The target is a DUF1540 domain-containing protein from Eubacteriales.

Target sequence: MPNLSCSVYNCTHNDSKLCNRHTIDVSGGATKENTCCSSFIESSGTSNCSGSGSPETNIACKAHDCTYNEDCSCHADHVDVCSCGSACNCYETECHTYSKR

Starting binder sequence: GRYRRALERILRLLQRAARRVPYVREVIRLVRRAMRARSADQMFVRLLRAHKRLHRLDEEAKRAGQMSAADIRRHRRIRQRMARVLHRIEAAQ

All structures and effects of substitutions described here come from computational predictions, not measurements.

## Round 1

Binder Arg76 forms a salt bridge with target Glu42 and rests against target Cys88, while binder Arg79 pairs with target Glu92. What do p.Arg76Leu and p.Arg79His do?

Prediction: The variant comes out behind, so the starting design remains the parent, the best design so far. Leu76 has no lasting contact, and His79 hydrogen-bonds to target Glu92. Losing salt bridges to an acidic surface is the likely cost.

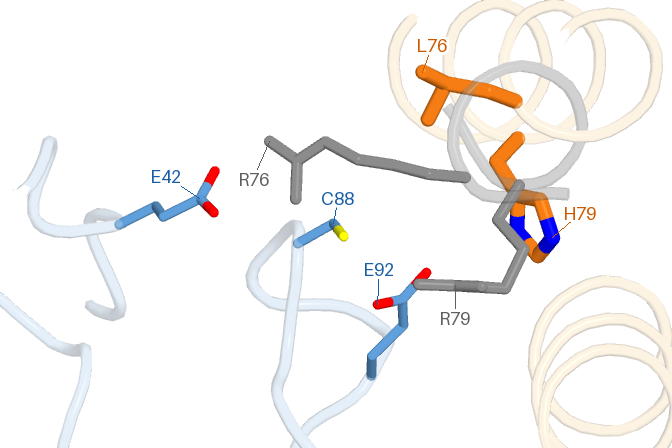
Binder p.Arg76Leu and p.Arg79His, with old side chains gray, new ones orange, and target Glu42, Cys88 and Glu92 blue. Throughout, dashed lines are the polar contacts of just the one model drawn; the text goes by what most predictions agree on, which may be fewer bonds.

## Round 2

Binder Val21, in a loop, and Gln42, in helix 3, have no stable contact with the target. How do p.Val21Ile and p.Gln42Glu fare?

Prediction: Binding is predicted to stay about the same, and the parent is kept. Neither new side chain engages the target, which probably explains the tolerance.

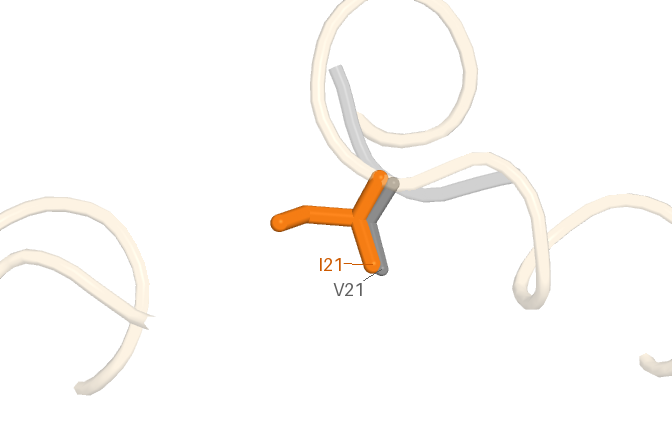
Binder p.Val21Ile, with no target residue near enough to draw.

## Round 3

In binder helix 4, Arg79 pairs with target Glu92, Gln80 grazes target Cys88, and Ala83 sits against target Asn89 and Tyr91. What follows from p.Arg79His, p.Gln80Arg and p.Ala83Gly?

Prediction: The set is predicted to impair binding and is dropped. His79 hydrogen-bonds to target Glu92, Arg80 gains a salt bridge to target Glu42, and Gly83 hardly reaches the surface. The new charge pair may not repay the lost Arg79 bridge and alanine packing, and glycine also tends to weaken helices.

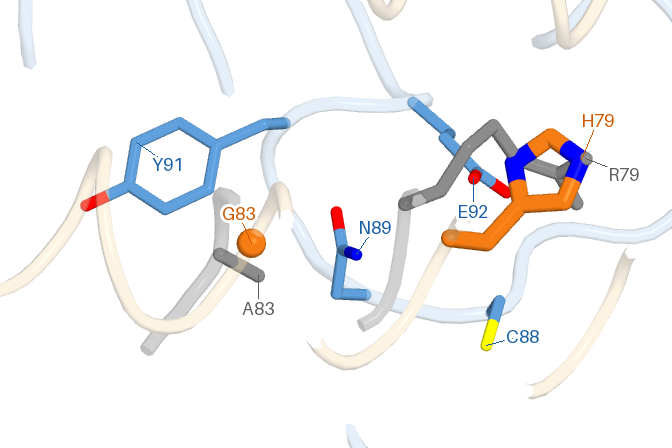
Binder p.Arg79His and p.Ala83Gly beside target Cys88, Asn89, Tyr91 and Glu92.

## Round 4

In binder helix 3, Leu48 lies against target Asn34 and Tyr91, and Glu59 against target Cys84 and Gly85. What happens with p.Leu48Val and p.Glu59Tyr?

Prediction: The variant comes out roughly level, and the parent stays. Val48 keeps only target Asn34, while Tyr59 covers the same residues as the glutamate. Both positions seem to allow some variation, though opposing effects could be cancelling.

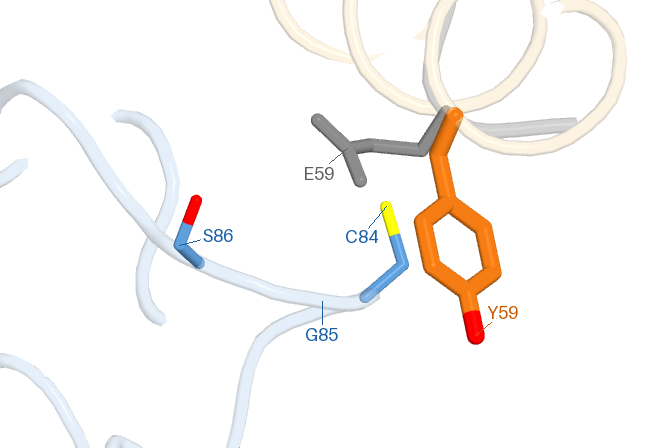
Binder p.Glu59Tyr beside target Cys84, Gly85 and Ser86.

## Round 5

Binder Leu48 touches target Asn34 and Tyr91, Arg79 bridges to target Glu92, and Gln80 skims target Cys88. What comes of p.Leu48Tyr, p.Arg79Asn and p.Gln80Tyr?

Prediction: This design falls far behind the parent. Tyr48 spreads onto target Thr35 and Cys36, but Asn79 scarcely reaches target Glu92 and Tyr80 finds no steady partner. The lost salt bridge or the extra bulk at 48 could be responsible.

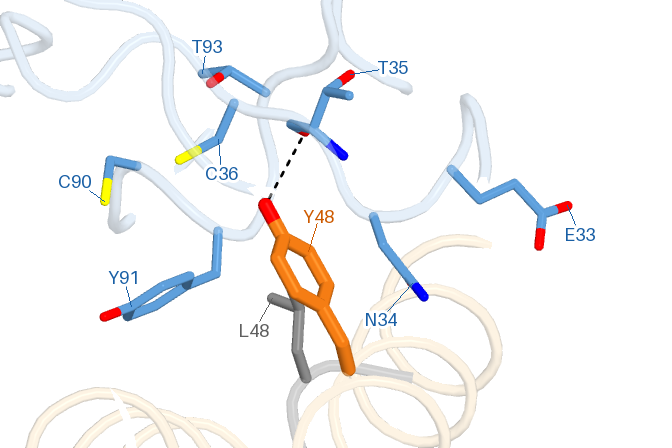
Binder p.Leu48Tyr among target residues including Asn34, Thr35, Cys36 and Tyr91.

## Round 6

In binder helix 3, His51 hydrogen-bonds to target Asn89 and Glu92 and leans on target Tyr91. Binder Arg56 pairs with target Glu33 and touches target Cys84. How do p.His51Arg and p.Arg56Ala fare?

Prediction: They are predicted to impair binding severely and are discarded. The binder cannot be placed reliably, so contacts offer no explanation. A long arginine may simply fit poorly in the histidine's space.

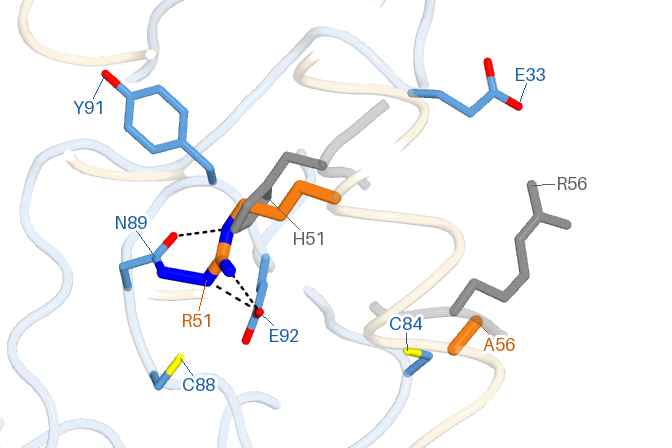
Binder p.His51Arg and p.Arg56Ala with target Glu33, Cys84, Asn89, Tyr91 and Glu92.

## Round 7

Binder Lys52, in helix 3, hydrogen-bonds to the target backbone at Glu33, Thr35 and Thr93, while binder Arg76 engages target Glu42 and Cys88. What do p.Lys52Phe and p.Arg76Gly do?

Prediction: The parent stays far ahead. Phe52 merely rests on target Glu33, and Gly76 loses touch. Lysine's ammonium group can donate hydrogen bonds to several backbone carbonyls and a phenyl ring cannot, which probably compounds the loss at 76.

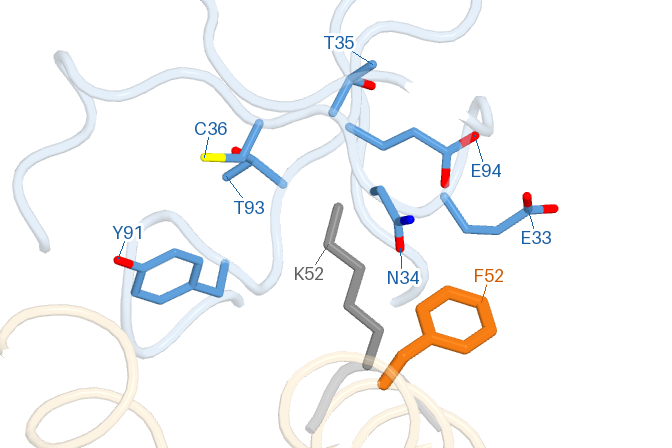
Binder p.Lys52Phe with target residues including Glu33, Thr35 and Thr93.

## Round 8

Binder Leu48 meets target Asn34 and Tyr91, Lys52 holds the target backbone, and Gln80 brushes target Cys88. Where do p.Leu48Ser, p.Lys52Pro and p.Gln80Phe leave the design?

Prediction: It lands far behind and is set aside. Its position on the target is too uncertain to read contacts from. Proline is a plausible culprit, since it removes the lysine's amine and tends to break helices.

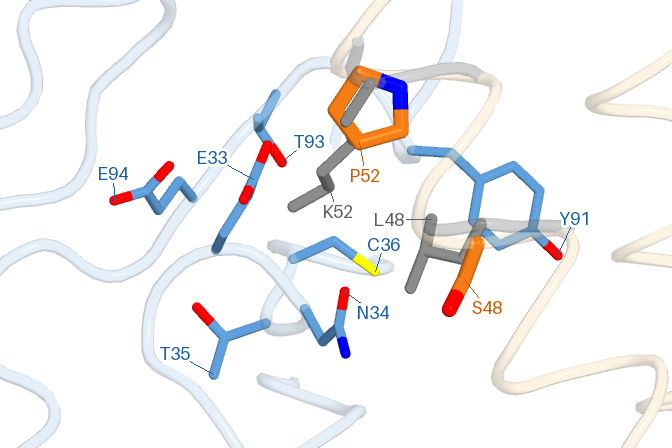
Binder p.Lys52Pro and p.Leu48Ser, overlaid on the parent's pose, near target Glu33, Asn34, Thr35, Tyr91 and Thr93.

## Round 9

Binder Arg49, in helix 3, only grazes target Asn34, and binder His87, in helix 4, makes a backbone hydrogen bond to target Tyr91. What happens with p.Arg49Thr and p.His87Arg?

Prediction: The variant comes out ahead and becomes the parent. Thr49 has no lasting contact, while Arg87 lies against target Tyr91. Arginine's long chain and flat, charged tip suit an aromatic ring, a possible source of the gain, although neither substitution is tested alone.

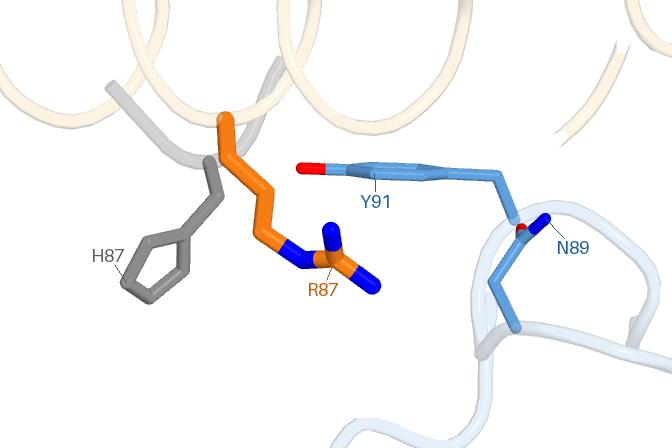
Binder p.His87Arg beside target Asn89 and Tyr91.

## Round 10

Binder Lys52 now bonds to the target backbone at Glu33, Thr35, Tyr91 and Thr93. Binder Arg56 touches target Cys84, and Glu59 spans target Cys84 to Ser86. What follows from p.Lys52His, p.Arg56Met and p.Glu59Asn?

Prediction: Binding is predicted to be greatly impaired, so the parent stands. His52 retains bonds only to target Glu33 and Tyr91, while Met56 and Asn59 just skim the target's Cys84 loop. The shorter side chains seem to lack the necessary reach.

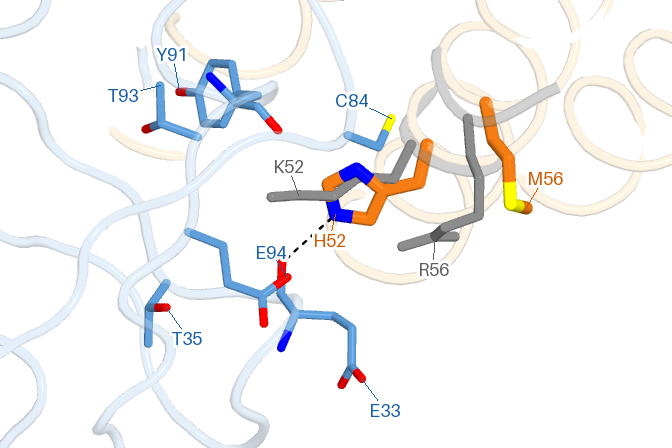
Binder p.Lys52His and p.Arg56Met with target Glu33, Thr35, Cys84, Tyr91 and Thr93.

## Round 11

Binder Lys52 links separate stretches of target backbone, and Arg76 meets target Glu42 and Cys88. What if p.Lys52His is paired with p.Arg76Ile?

Prediction: This pair also trails the parent by a wide margin. His52 again misses target Thr35 and Thr93, and Ile76 touches target Cys88 but cannot form a salt bridge. Packing apparently does not replace these polar contacts.

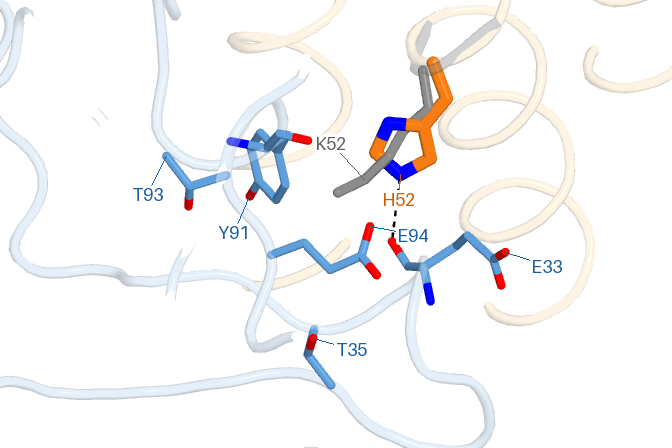
Binder p.Lys52His beside target Glu33, Thr35, Tyr91, Thr93 and Glu94.

## Round 12

Binder His55, in helix 3, nestles against target Cys84 and Glu92, hydrogen-bonding to that glutamate and the target Ser86 backbone. Binder Leu48 contacts target Asn34 and Tyr91. How do p.Leu48Ile and p.His55Leu fare?

Prediction: They are predicted to impair binding sharply and are not kept. Both new residues preserve the packing partners, but Leu55 loses the hydrogen bonds, and binder Arg56, Glu59 and Arg63 shed contacts with the target's Cys84 loop. This suggests that histidine's polar ring helps hold that loop.

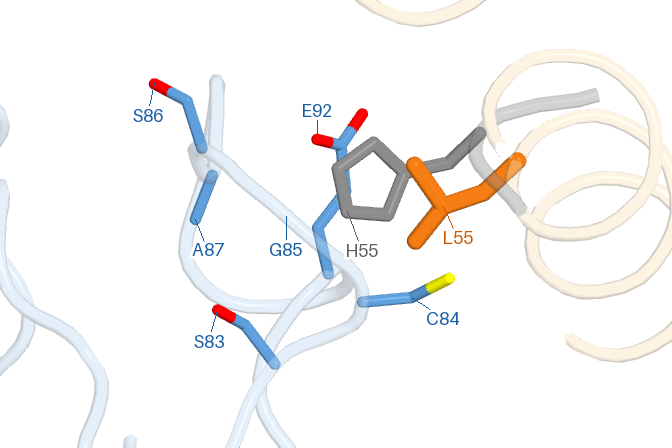
Binder p.His55Leu beside target Ser83 to Ala87 and Glu92.

## Round 13

Binder Leu48 rests on target Asn34 and Tyr91, while Thr49 has no stable partner. What do p.Leu48Thr and p.Thr49Arg, which restores the starting arginine, do together?

Prediction: They are predicted to improve binding, and both pass into the new parent. Thr48 hydrogen-bonds to target Asn34, Arg49 forms a salt bridge with target Glu33, and binder Lys52 gains one with target Glu94. A hydroxyl facing an amide and a positive charge facing an acid plausibly suit this polar patch.

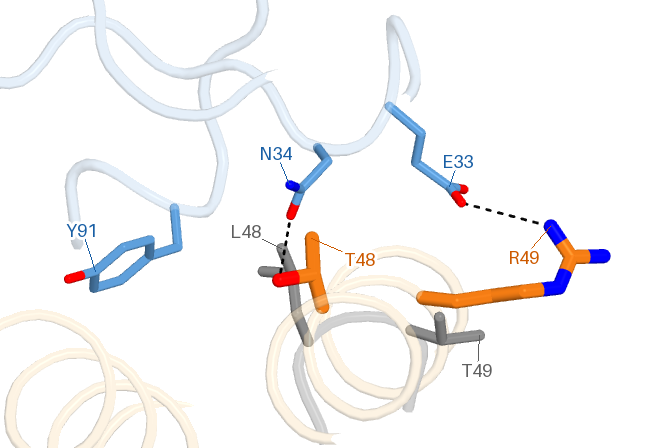
Binder p.Leu48Thr and p.Thr49Arg with target Glu33, Asn34 and Tyr91.

## Round 14

Binder Thr48 hydrogen-bonds to target Asn34, and Arg76 engages target Glu42 and Cys88. What comes of p.Thr48Glu and p.Arg76Tyr?

Prediction: The variant finishes far behind the parent. Glu48 touches target Asn34 without the hydrogen bond, and Tyr76 offers target Glu42 a hydrogen bond in place of a salt bridge. Binder Arg49 and Lys52 lose their bridges too. A more negative binder face probably suits this acidic site poorly.

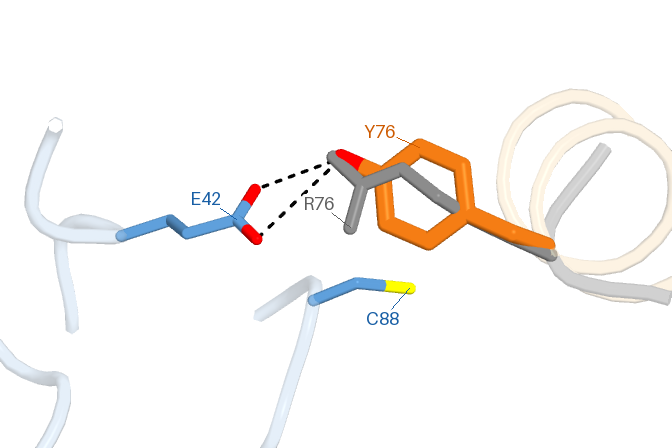
Binder p.Arg76Tyr beside target Glu42 and Cys88.

## Round 15

Along binder helix 3, Ala40 has no steady contact, Phe44 lies against target Asn34 and Tyr91, and His51 hydrogen-bonds to target Asn89 and Glu92. What happens with p.Ala40Leu, p.Phe44His and p.His51Leu?

Prediction: The trio comes out ahead and is carried forward. Leu40 stays off the target, His44 hydrogen-bonds to target Asn34, and Leu51 sits against target Glu92. Binder Val45 and Glu90 gain packing on target Asn34 and Tyr91, respectively. His51's hydrogen bonds appear dispensable here, though no single substitution can claim the gain.

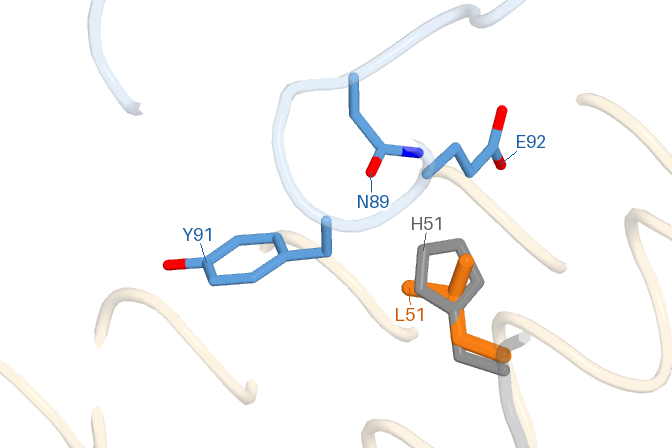
Binder p.His51Leu beside target Asn89, Tyr91 and Glu92.

## Round 16

Binder Glu59 covers target Cys84 and Gly85 and bonds to the target Ser86 backbone, while binder Arg79 pairs with target Glu92. How do p.Glu59Asn and p.Arg79Ser fare?

Prediction: They leave the design behind its parent. Asn59 keeps only target Cys84, and Ser79 hydrogen-bonds to target Asn89 and Glu92. Those bonds probably cannot offset the missing salt bridge and the reduced hold on the loop.

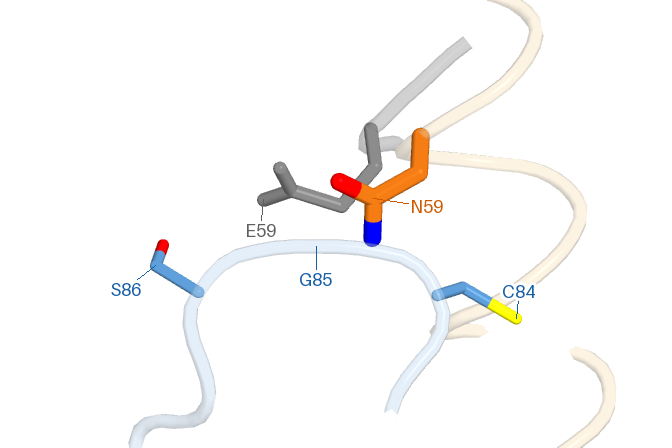
Binder p.Glu59Asn beside target Cys84, Gly85 and Ser86.

## Round 17

Binder Val45 touches target Asn34, Gln80 brushes target Cys88, and Ala83 fits against target Asn89 and Tyr91. What follows from p.Val45Lys, p.Gln80Arg and p.Ala83Lys?

Prediction: Predicted binding is badly impaired, and the parent is retained. No dependable arrangement of the complex emerges, so the cause is uncertain. Lysine may be too large at 83, and extra positive charge is evidently no guarantee, even against an acidic site.

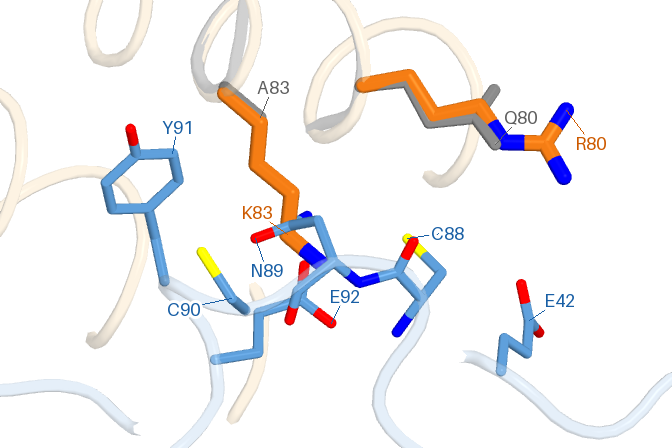
Binder p.Ala83Lys and p.Gln80Arg, overlaid on the parent's pose, near target Glu42 and Cys88 to Glu92.

## Round 18

Binder Leu51 rests against target Glu92, and Ala83 against target Asn89 and Tyr91. What do p.Leu51Asn and p.Ala83Val do?

Prediction: The variant comes out behind and is dropped. Asn51 makes only glancing contact, Val83 keeps just target Tyr91, and binder Arg79 loses its packing against target Glu92. Asparagine may fill its space less well, while branched valine may sit awkwardly where alanine fits.

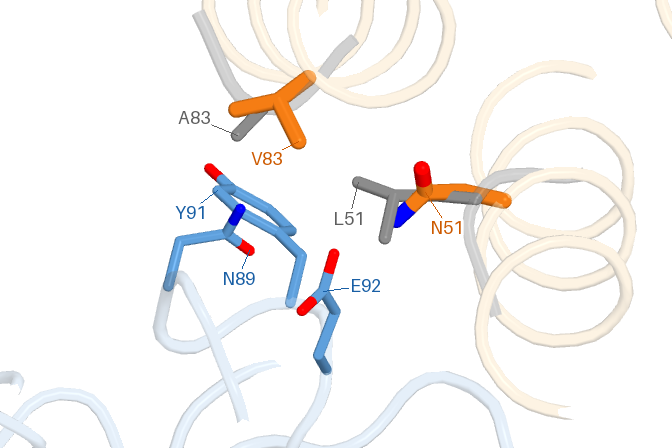
Binder p.Leu51Asn and p.Ala83Val with target Asn89, Tyr91 and Glu92.

## Round 19

Binder Gly1, at the chain's tip, has no lasting target contact, while Thr48 hydrogen-bonds to target Asn34. What happens with p.Gly1Ser and p.Thr48Leu?

Prediction: They are predicted to impair binding, so the parent stays. Ser1 remains uninvolved. Leu48 lies against target Asn34 and Tyr91 but cannot make threonine's hydrogen bond, and binder His44 and Val45 lose their holds on that asparagine. Threonine therefore seems to support a small network around it.

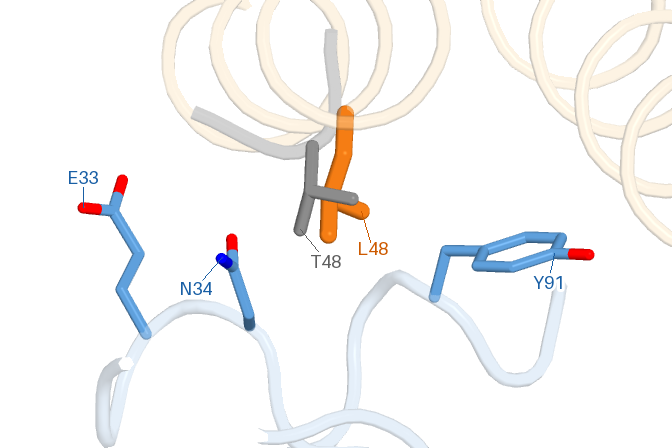
Binder p.Thr48Leu beside target Glu33, Asn34 and Tyr91.

## What the predictions favor

The best design is the one from round 15: GRYRRALERILRLLQRAARRVPYVREVIRLVRRAMRARSLDQMHVRLTRALKRLHRLDEEAKRAGQMSAADIRRHRRIRQRMARVLRRIEAAQ

It comes out far ahead of the start in the prediction and carries p.Ala40Leu, p.Phe44His, p.Leu48Thr, p.His51Leu and p.His87Arg.

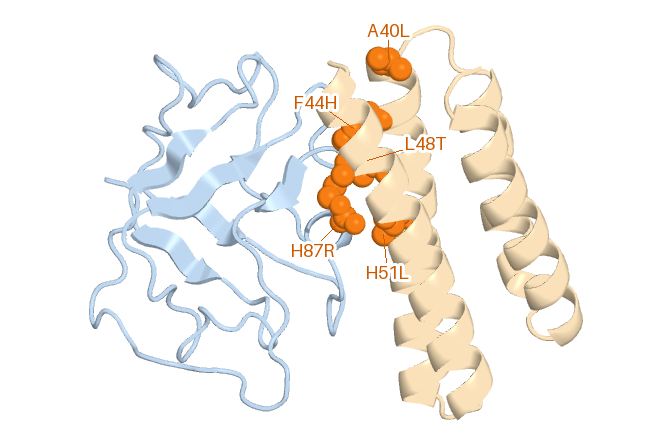
The final complex, with the target pale blue, the binder pale orange, and side chains that differ from the start as orange spheres.

The predictions favor a binder whose helices 3 and 4 meet the target's loops with well-placed polar groups, although the grouped substitutions leave each position's role an inference. On helix 3, they favor Lys52 for bonding to the target backbone at Glu33, Thr35 and Thr93, and His55 for linking target Ser86 and Glu92. Binder Arg56, Glu59 and Arg63 line the target's Cys84 loop, with tyrosine apparently tolerated at 59.

Long, positive side chains are preferred opposite the acids: binder Arg76 at target Glu42, Arg79 at target Glu92 and, less certainly, Arg49 at target Glu33. Target Asn34 suits hydrogen-bonding partners such as binder Thr48 and His44. Around target Tyr91, the best design places a small Ala83 alongside Leu86, Arg87 and Glu90, with nonpolar binder Leu51 against the neighboring target Glu92.

The predictions disfavor designs that replace binder Lys52, His55, Arg76 or Arg79, shorten Glu59 to asparagine, or exchange Ala83 for something larger or smaller. They also count against combinations with tyrosine or glutamate at 48, arginine or asparagine at 51, or proline or glycine within the contacting helices.